Reading a nanobody's interface with PhnG, one variant at a time

The target is PhnG, a protein of the phosphonate C-P lyase system, from Thermodesulfobacteriota: MSLNLDDIPTLVGQMEPAAIDRLLLELAATEEIEIIRTPRSGLVMMTCRDAFDCDFHLGEVLVSEAEVCCRGVHGYGMVPGDDPRRALARAVAEVIIAGDNQLLRQRLNRLAAEQRHLLEQQQRDAAELVARTKVRFDLMPGS
The starting binder is a nanobody, numbered here straight along its chain: QVQLQESGGGLVQPGGSLRLSCAASGTSVDDLLTGWYRQAPGKERELVASIRGNGKENYAESVEGRFTISRDNVKNTLYLQMNSLKPEDTAMYYCRDVLSLSWGQGTQVTVSS

Every structure and every binding effect below was computed, not measured, and any of them could be wrong.

The first variant carried D31->T, in CDR1. With it in place, the binder plausibly binds the target about as well as the starting design, which stayed the reference. Binder D31 made only a marginal contact with target R85, and T31 did much the same. The swap removes a negative charge near a positive residue, but the contact was probably too slight for that to matter.

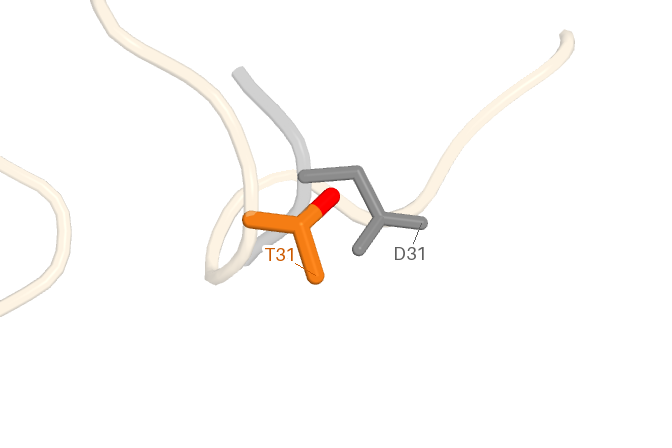
Close-up of D31->T, old side chain in gray and new one in orange; no target residue (these are blue in the close-ups) is near enough to be drawn. Here and below, any dashes link polar atoms that lie close in one sampled model; only those that persist from model to model count as bonds in the text.

Next came T34->N, also in CDR1. If I had to sum up its predicted effect on binding in a word, it'd be worse, so the reference was unchanged. Binder T34 lightly touched target L25, a greasy leucine. The model of the variant gave no dependable placement for N34, so its new contacts can't be read. One plausible reason is that asparagine's more polar side chain suits a spot beside leucine less well.

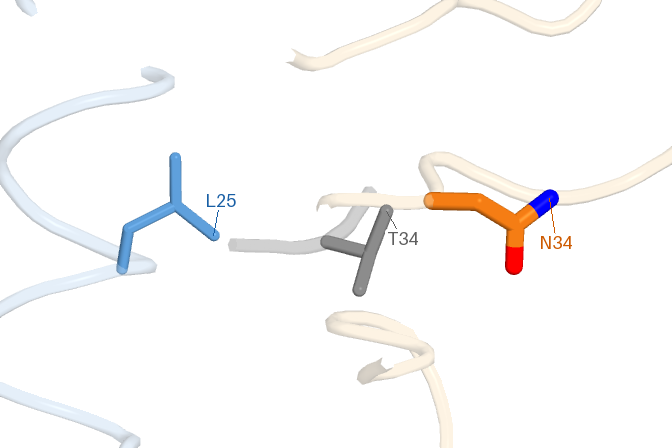
Close-up of T34->N, with target L25 drawn.

The following variant combined three mutations: S50->L and N58->S in CDR2, and L99->F in CDR3. It is thought to leave this binder less able to bind the target, and the reference was kept. Before the change, S50 grazed target L25, L99 grazed I35, R85 and L88, and N58 had no steady partner. The variant's pose was too uncertain to show what replaced those contacts. Two of the mutations add bulk, which may have been hard to fit, but nothing here separates the three.

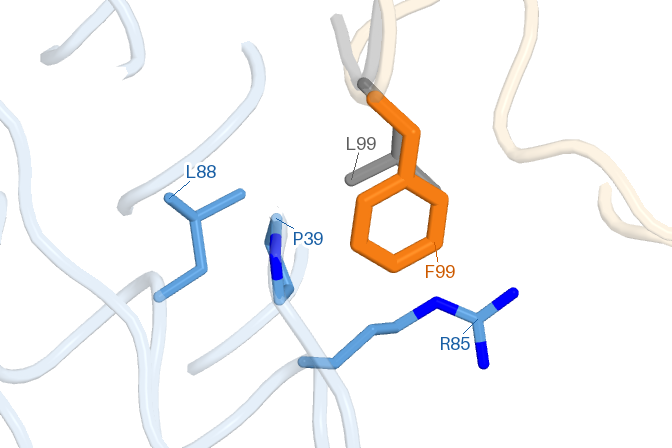
Close-up of L99->F, with target P39, R85 and L88 drawn.

Then N58->R was tried alone, in CDR2. Predicted target affinity versus the reference: similar, so the reference stood. N58 had no steady contact with the target, whereas R58 lay against target R22. That is new contact, but it sets two positive charges close together. The likely reading is that the gain in packing and the repulsion roughly cancelled.

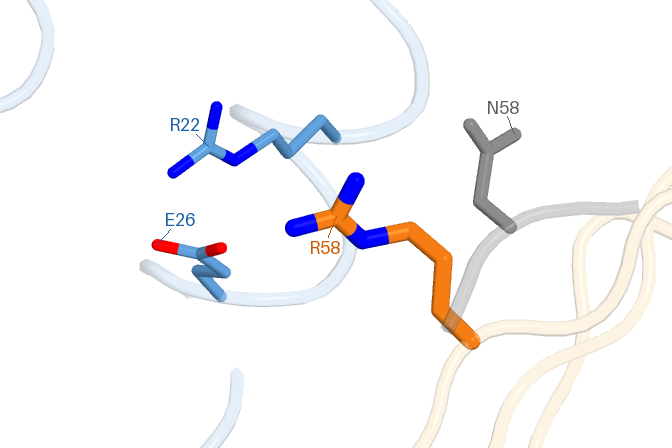
Close-up of N58->R, with target R22 and E26 drawn.

Let's talk about G35->M, R52->T and L99->Y, made together in CDR1, CDR2 and CDR3. By prediction the trio hurts binding to the target, and it was not carried forward. In the reference, R52 packed on target D21 and formed a salt bridge with it, though it also sat near the like charge of R85. G35 and L99 made only light contacts. Threonine is uncharged and can't keep that salt bridge, which may be part of the loss, but the interface of the variant was not resolved with confidence and the share of each mutation is unknown.

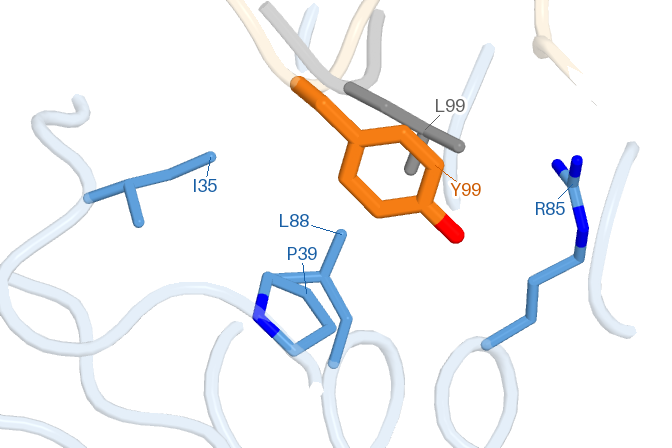
Close-up of L99->Y, with target I35, P39, R85 and L88 drawn.

V98->D changed a single residue in CDR3. Its binding outlook: likely negative, and the reference held. Binder V98 packed against target L24 and L25, a small greasy side chain on a greasy patch. Aspartate is of similar size but charged, and burying a charge against leucines is usually costly. That probably explains the result, although no trustworthy contacts were available for D98 itself.

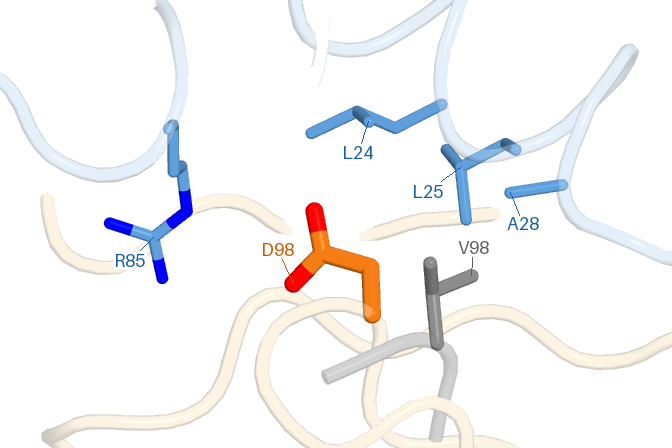
Close-up of V98->D, with target L24, L25, A28 and R85 drawn.

The same position was then given a large aromatic residue, V98->Y. With this mutation, the binder plausibly binds the target worse than the reference, which again went unchanged. The starting point was the same valine packed on target L24 and L25. Tyrosine can also pack on leucine, so lost greasiness is not the whole story; its much greater size may simply not fit here. The modelled pose was too unsure to confirm that.

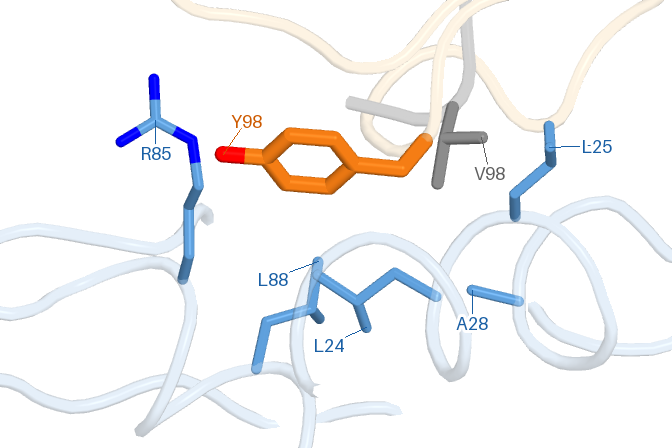
Close-up of V98->Y, with target L24, L25, A28, R85 and L88 drawn.

L33->G stripped a CDR1 residue of its side chain. In a word, its predicted effect was neutral, and the reference remained in place. That may surprise, because L33 packed on four target residues, D21, L24, L25 and R85, and G33 held none of them steadily. Other contacts appeared, however: binder R96 hydrogen-bonded through its side chain to the backbone of target L24 and packed on A29, while binder L99 packed on P39. These may have made up for what was lost.

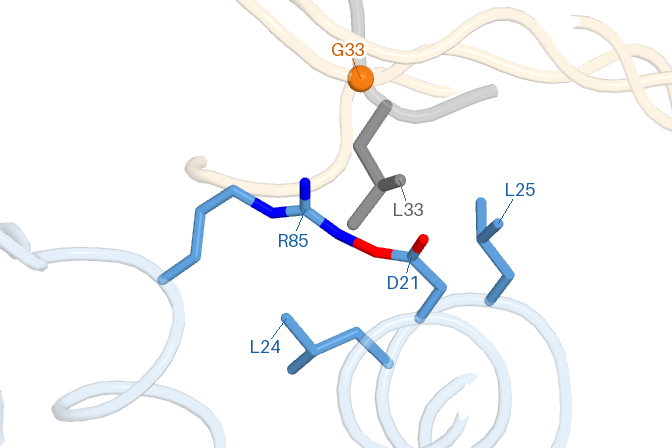
Close-up of L33->G, with target D21, L24, L25 and R85 drawn.

Another triple variant joined T34->R and G35->V in CDR1 with K56->I in CDR2. It is thought to leave this binder less able to bind the target, so it was set aside. T34 and G35 had each brushed target L25, and K56 had no steady contact. Placing a long, charged arginine beside a leucine is a plausible source of trouble, but the variant's own contacts could not be trusted, and the three mutations were never separated.

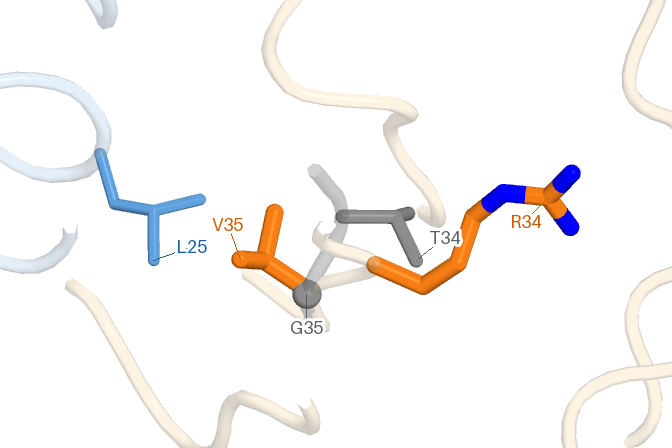
Close-up of T34->R and G35->V, the variant laid onto the earlier design's pose, with target L25 drawn.

The next variant paired T34->I in CDR1 with N58->D in CDR2. Predicted target affinity versus the reference: higher, and this pair became the new reference. The listed contacts hardly explain it. I34 touched target L25 as lightly as T34 had, and D58, like N58, had no steady partner. Isoleucine is greasier beside L25, and aspartate puts a negative charge in the neighborhood of target R22, so both are chemically sensible, but the credit can't be divided.

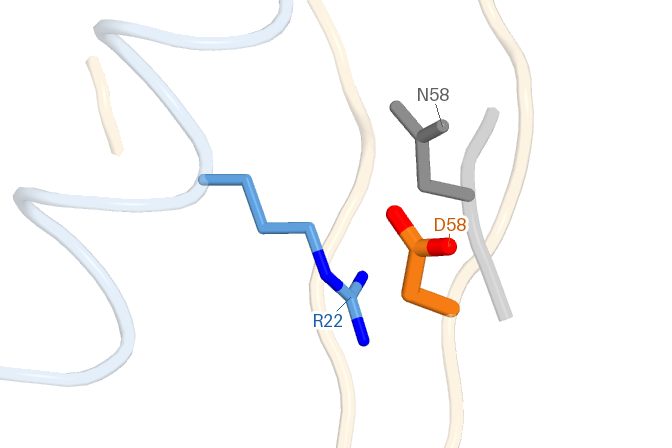
Close-up of N58->D, with target R22 drawn.

Let's talk about R52->L, a single CDR2 mutation made on that new reference. It helps binding to the target, according to the prediction, and it was carried forward. In the updated reference, R52 sat near target R22, positive beside positive. L52 instead packed on D21 and R22. Removing the repulsion while gaining packing against the nonpolar parts of those side chains is the likely benefit.

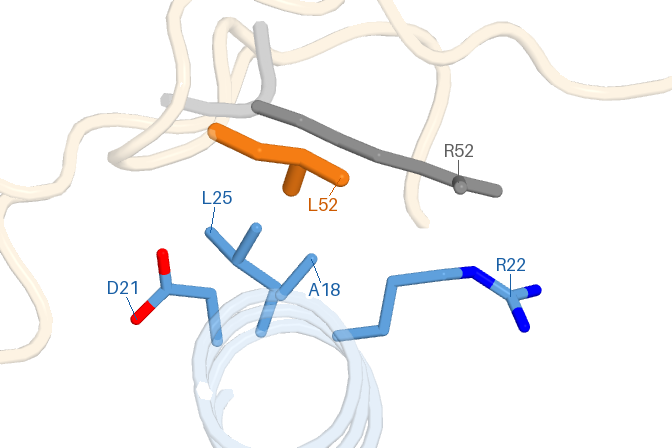
Close-up of R52->L, with target A18, D21, R22 and L25 drawn.

Three mutations followed together: S28->P and L32->M in CDR1, and L101->Q in CDR3. Binding outlook: likely positive, and the trio joined the reference. Position 28 had no steady contact before or after, and position 32 only brushed target R85 both times. The visible change was at 101. L101 had barely met target I35, while the side chain of Q101 hydrogen-bonded to the backbone of I33 and I35 and packed on E34 and I35. Binder L99 lost its packing on P39. The glutamine's polar group probably suits exposed strand backbone, but it was not tested alone.

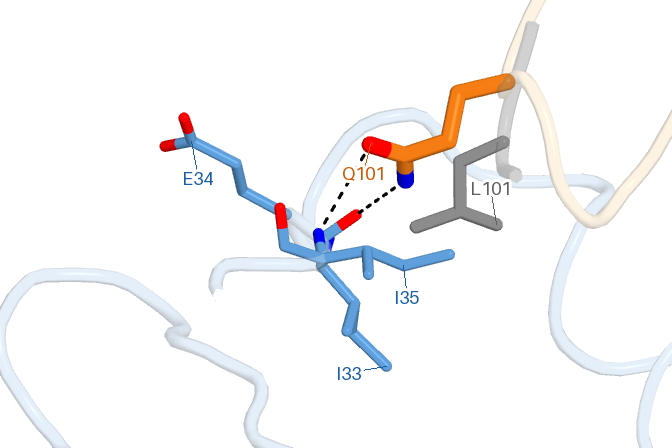
Close-up of L101->Q, with target I33, E34 and I35 drawn.

G53->S, in CDR2, came next. With it in place, the binder plausibly binds the target the same, and the reference was not replaced. The backbone of G53 already hydrogen-bonded to target D21. S53 kept that bond and added another from its side chain, while neighboring L52 lost its packing on R22. The gain and the loss may have offset each other.

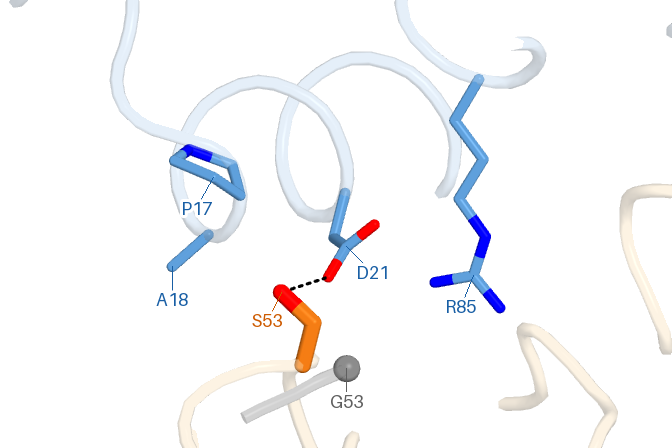
Close-up of G53->S, with target P17, A18, D21 and R85 drawn.

One residue along in CDR2, N54->G was tried. In a word, the predicted effect was neutral, and the reference was retained. N54 only skimmed target A18, and G54 had no steady contact at all. So little was at stake that losing the side chain probably cost little.

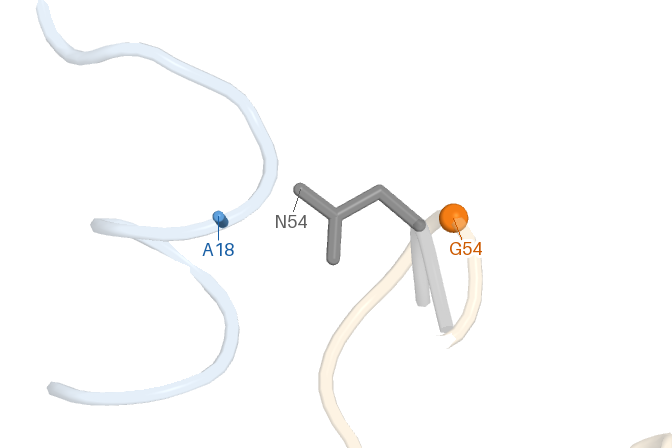
Close-up of N54->G, with target A18 drawn.

The next variant held D30->E in CDR1 with G53->S and G55->D in CDR2. It is thought to leave this binder just as able to bind the target, and the reference stayed put. Positions 30 and 55 had no steady contact before or after. S53 again added a side-chain hydrogen bond to target D21, and L52 again lost its packing on R22, a trade that may explain the flat result.

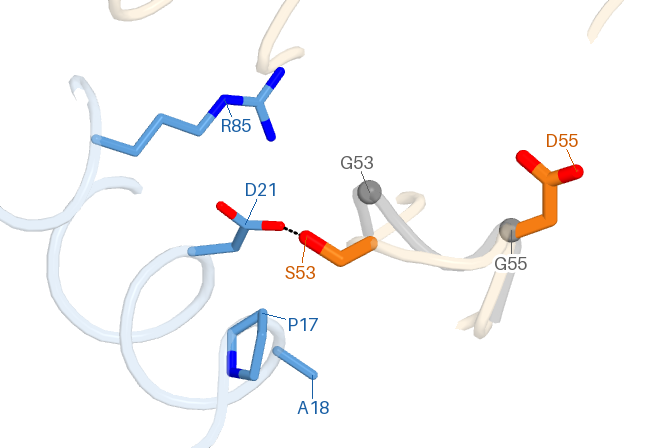
Close-up of G53->S and G55->D, with target P17, A18, D21 and R85 drawn.

V29->I in CDR1 was then combined with G53->S. Predicted target affinity versus the reference: similar, so neither mutation was adopted. Residue 29 had no steady contact in either form. S53 gained its extra hydrogen bond to target D21 and binder N54 packed on A18, but L52 lost its packing on both D21 and R22. Once more, gains and losses seem to have balanced.

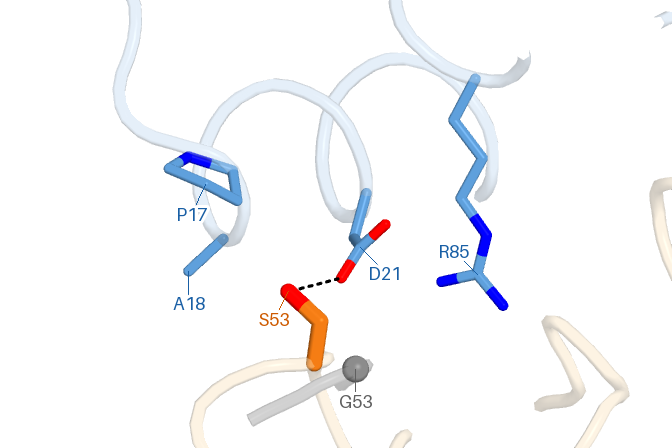
Close-up of G53->S, from the variant that also carried V29->I, with target P17, A18, D21 and R85 drawn.

Let's talk about G55->D on its own, in CDR2. As predicted, it doesn't change binding to the target, and the reference was kept. Neither G55 nor D55 made a steady contact, so the added negative charge probably sits too far from the target to matter.

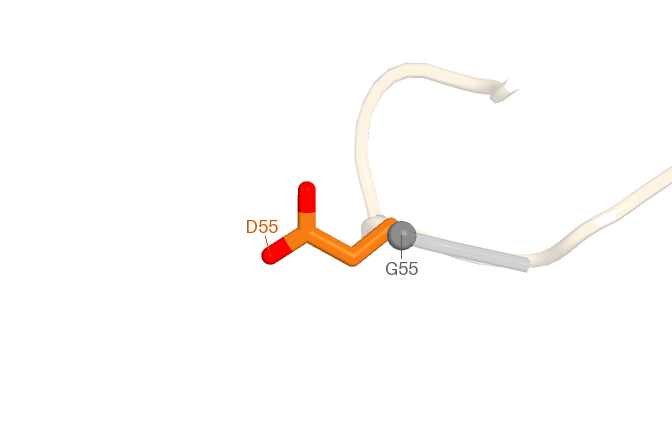
Close-up of G55->D, with no target residue near enough to be drawn.

Finally, L33->I revisited CDR1. Binding outlook: likely neutral, leaving the reference as it was. L33 packed on target D21, L24, L25 and R85; I33 kept only L25 and R85. In exchange, the backbone of binder D31 hydrogen-bonded to R85, and L99 packed on P39. As with glycine at this position, contacts elsewhere may have covered the loss.

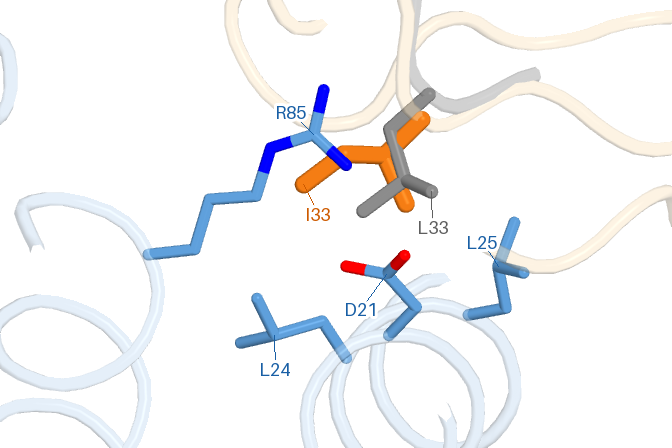
Close-up of L33->I, with target D21, L24, L25 and R85 drawn.

The best design is therefore the one carrying T34->I, N58->D, R52->L, S28->P, L32->M and L101->Q, and it is predicted to bind far better than the starting nanobody: QVQLQESGGGLVQPGGSLRLSCAASGTPVDDMLIGWYRQAPGKERELVASILGNGKEDYAESVEGRFTISRDNVKNTLYLQMNSLKPEDTAMYYCRDVLSQSWGQGTQVTVSS

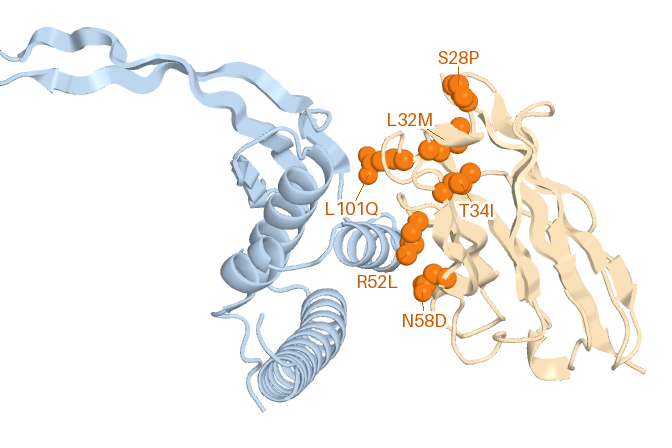
The whole final complex, with the target in pale blue, the binder in pale orange and the side chains that differ from the start as orange spheres.

What does this target want from a binder? The predictions favor a greasy center facing target L24, L25 and A28. Binder V98 sits there, and both a charge and a bulky aromatic were predicted to hurt, so a small greasy residue looks safest. L33 packs nearby but tolerated both glycine and isoleucine. At 34, asparagine alone was unfavorable, while isoleucine belonged to a successful pair.

Around target D21 and R22, leucine at 52 was favored over arginine. At 58, arginine brought no gain; aspartate came in with the successful pair and forms a salt bridge with R22 in the final model. Serine at 53 gained a hydrogen bond without predicted benefit.

Along target I33 to I35, a side chain that can hydrogen-bond to backbone, such as Q101, looks promising, though it was tested only in company. Framework residues Y37, R45 and W103, together with R96 in CDR3, also hold modelled contacts; none was varied, so keeping them is the cautious choice. The things to avoid are charge or excess bulk against the leucines, and positive charge beside R22 without something to offset it.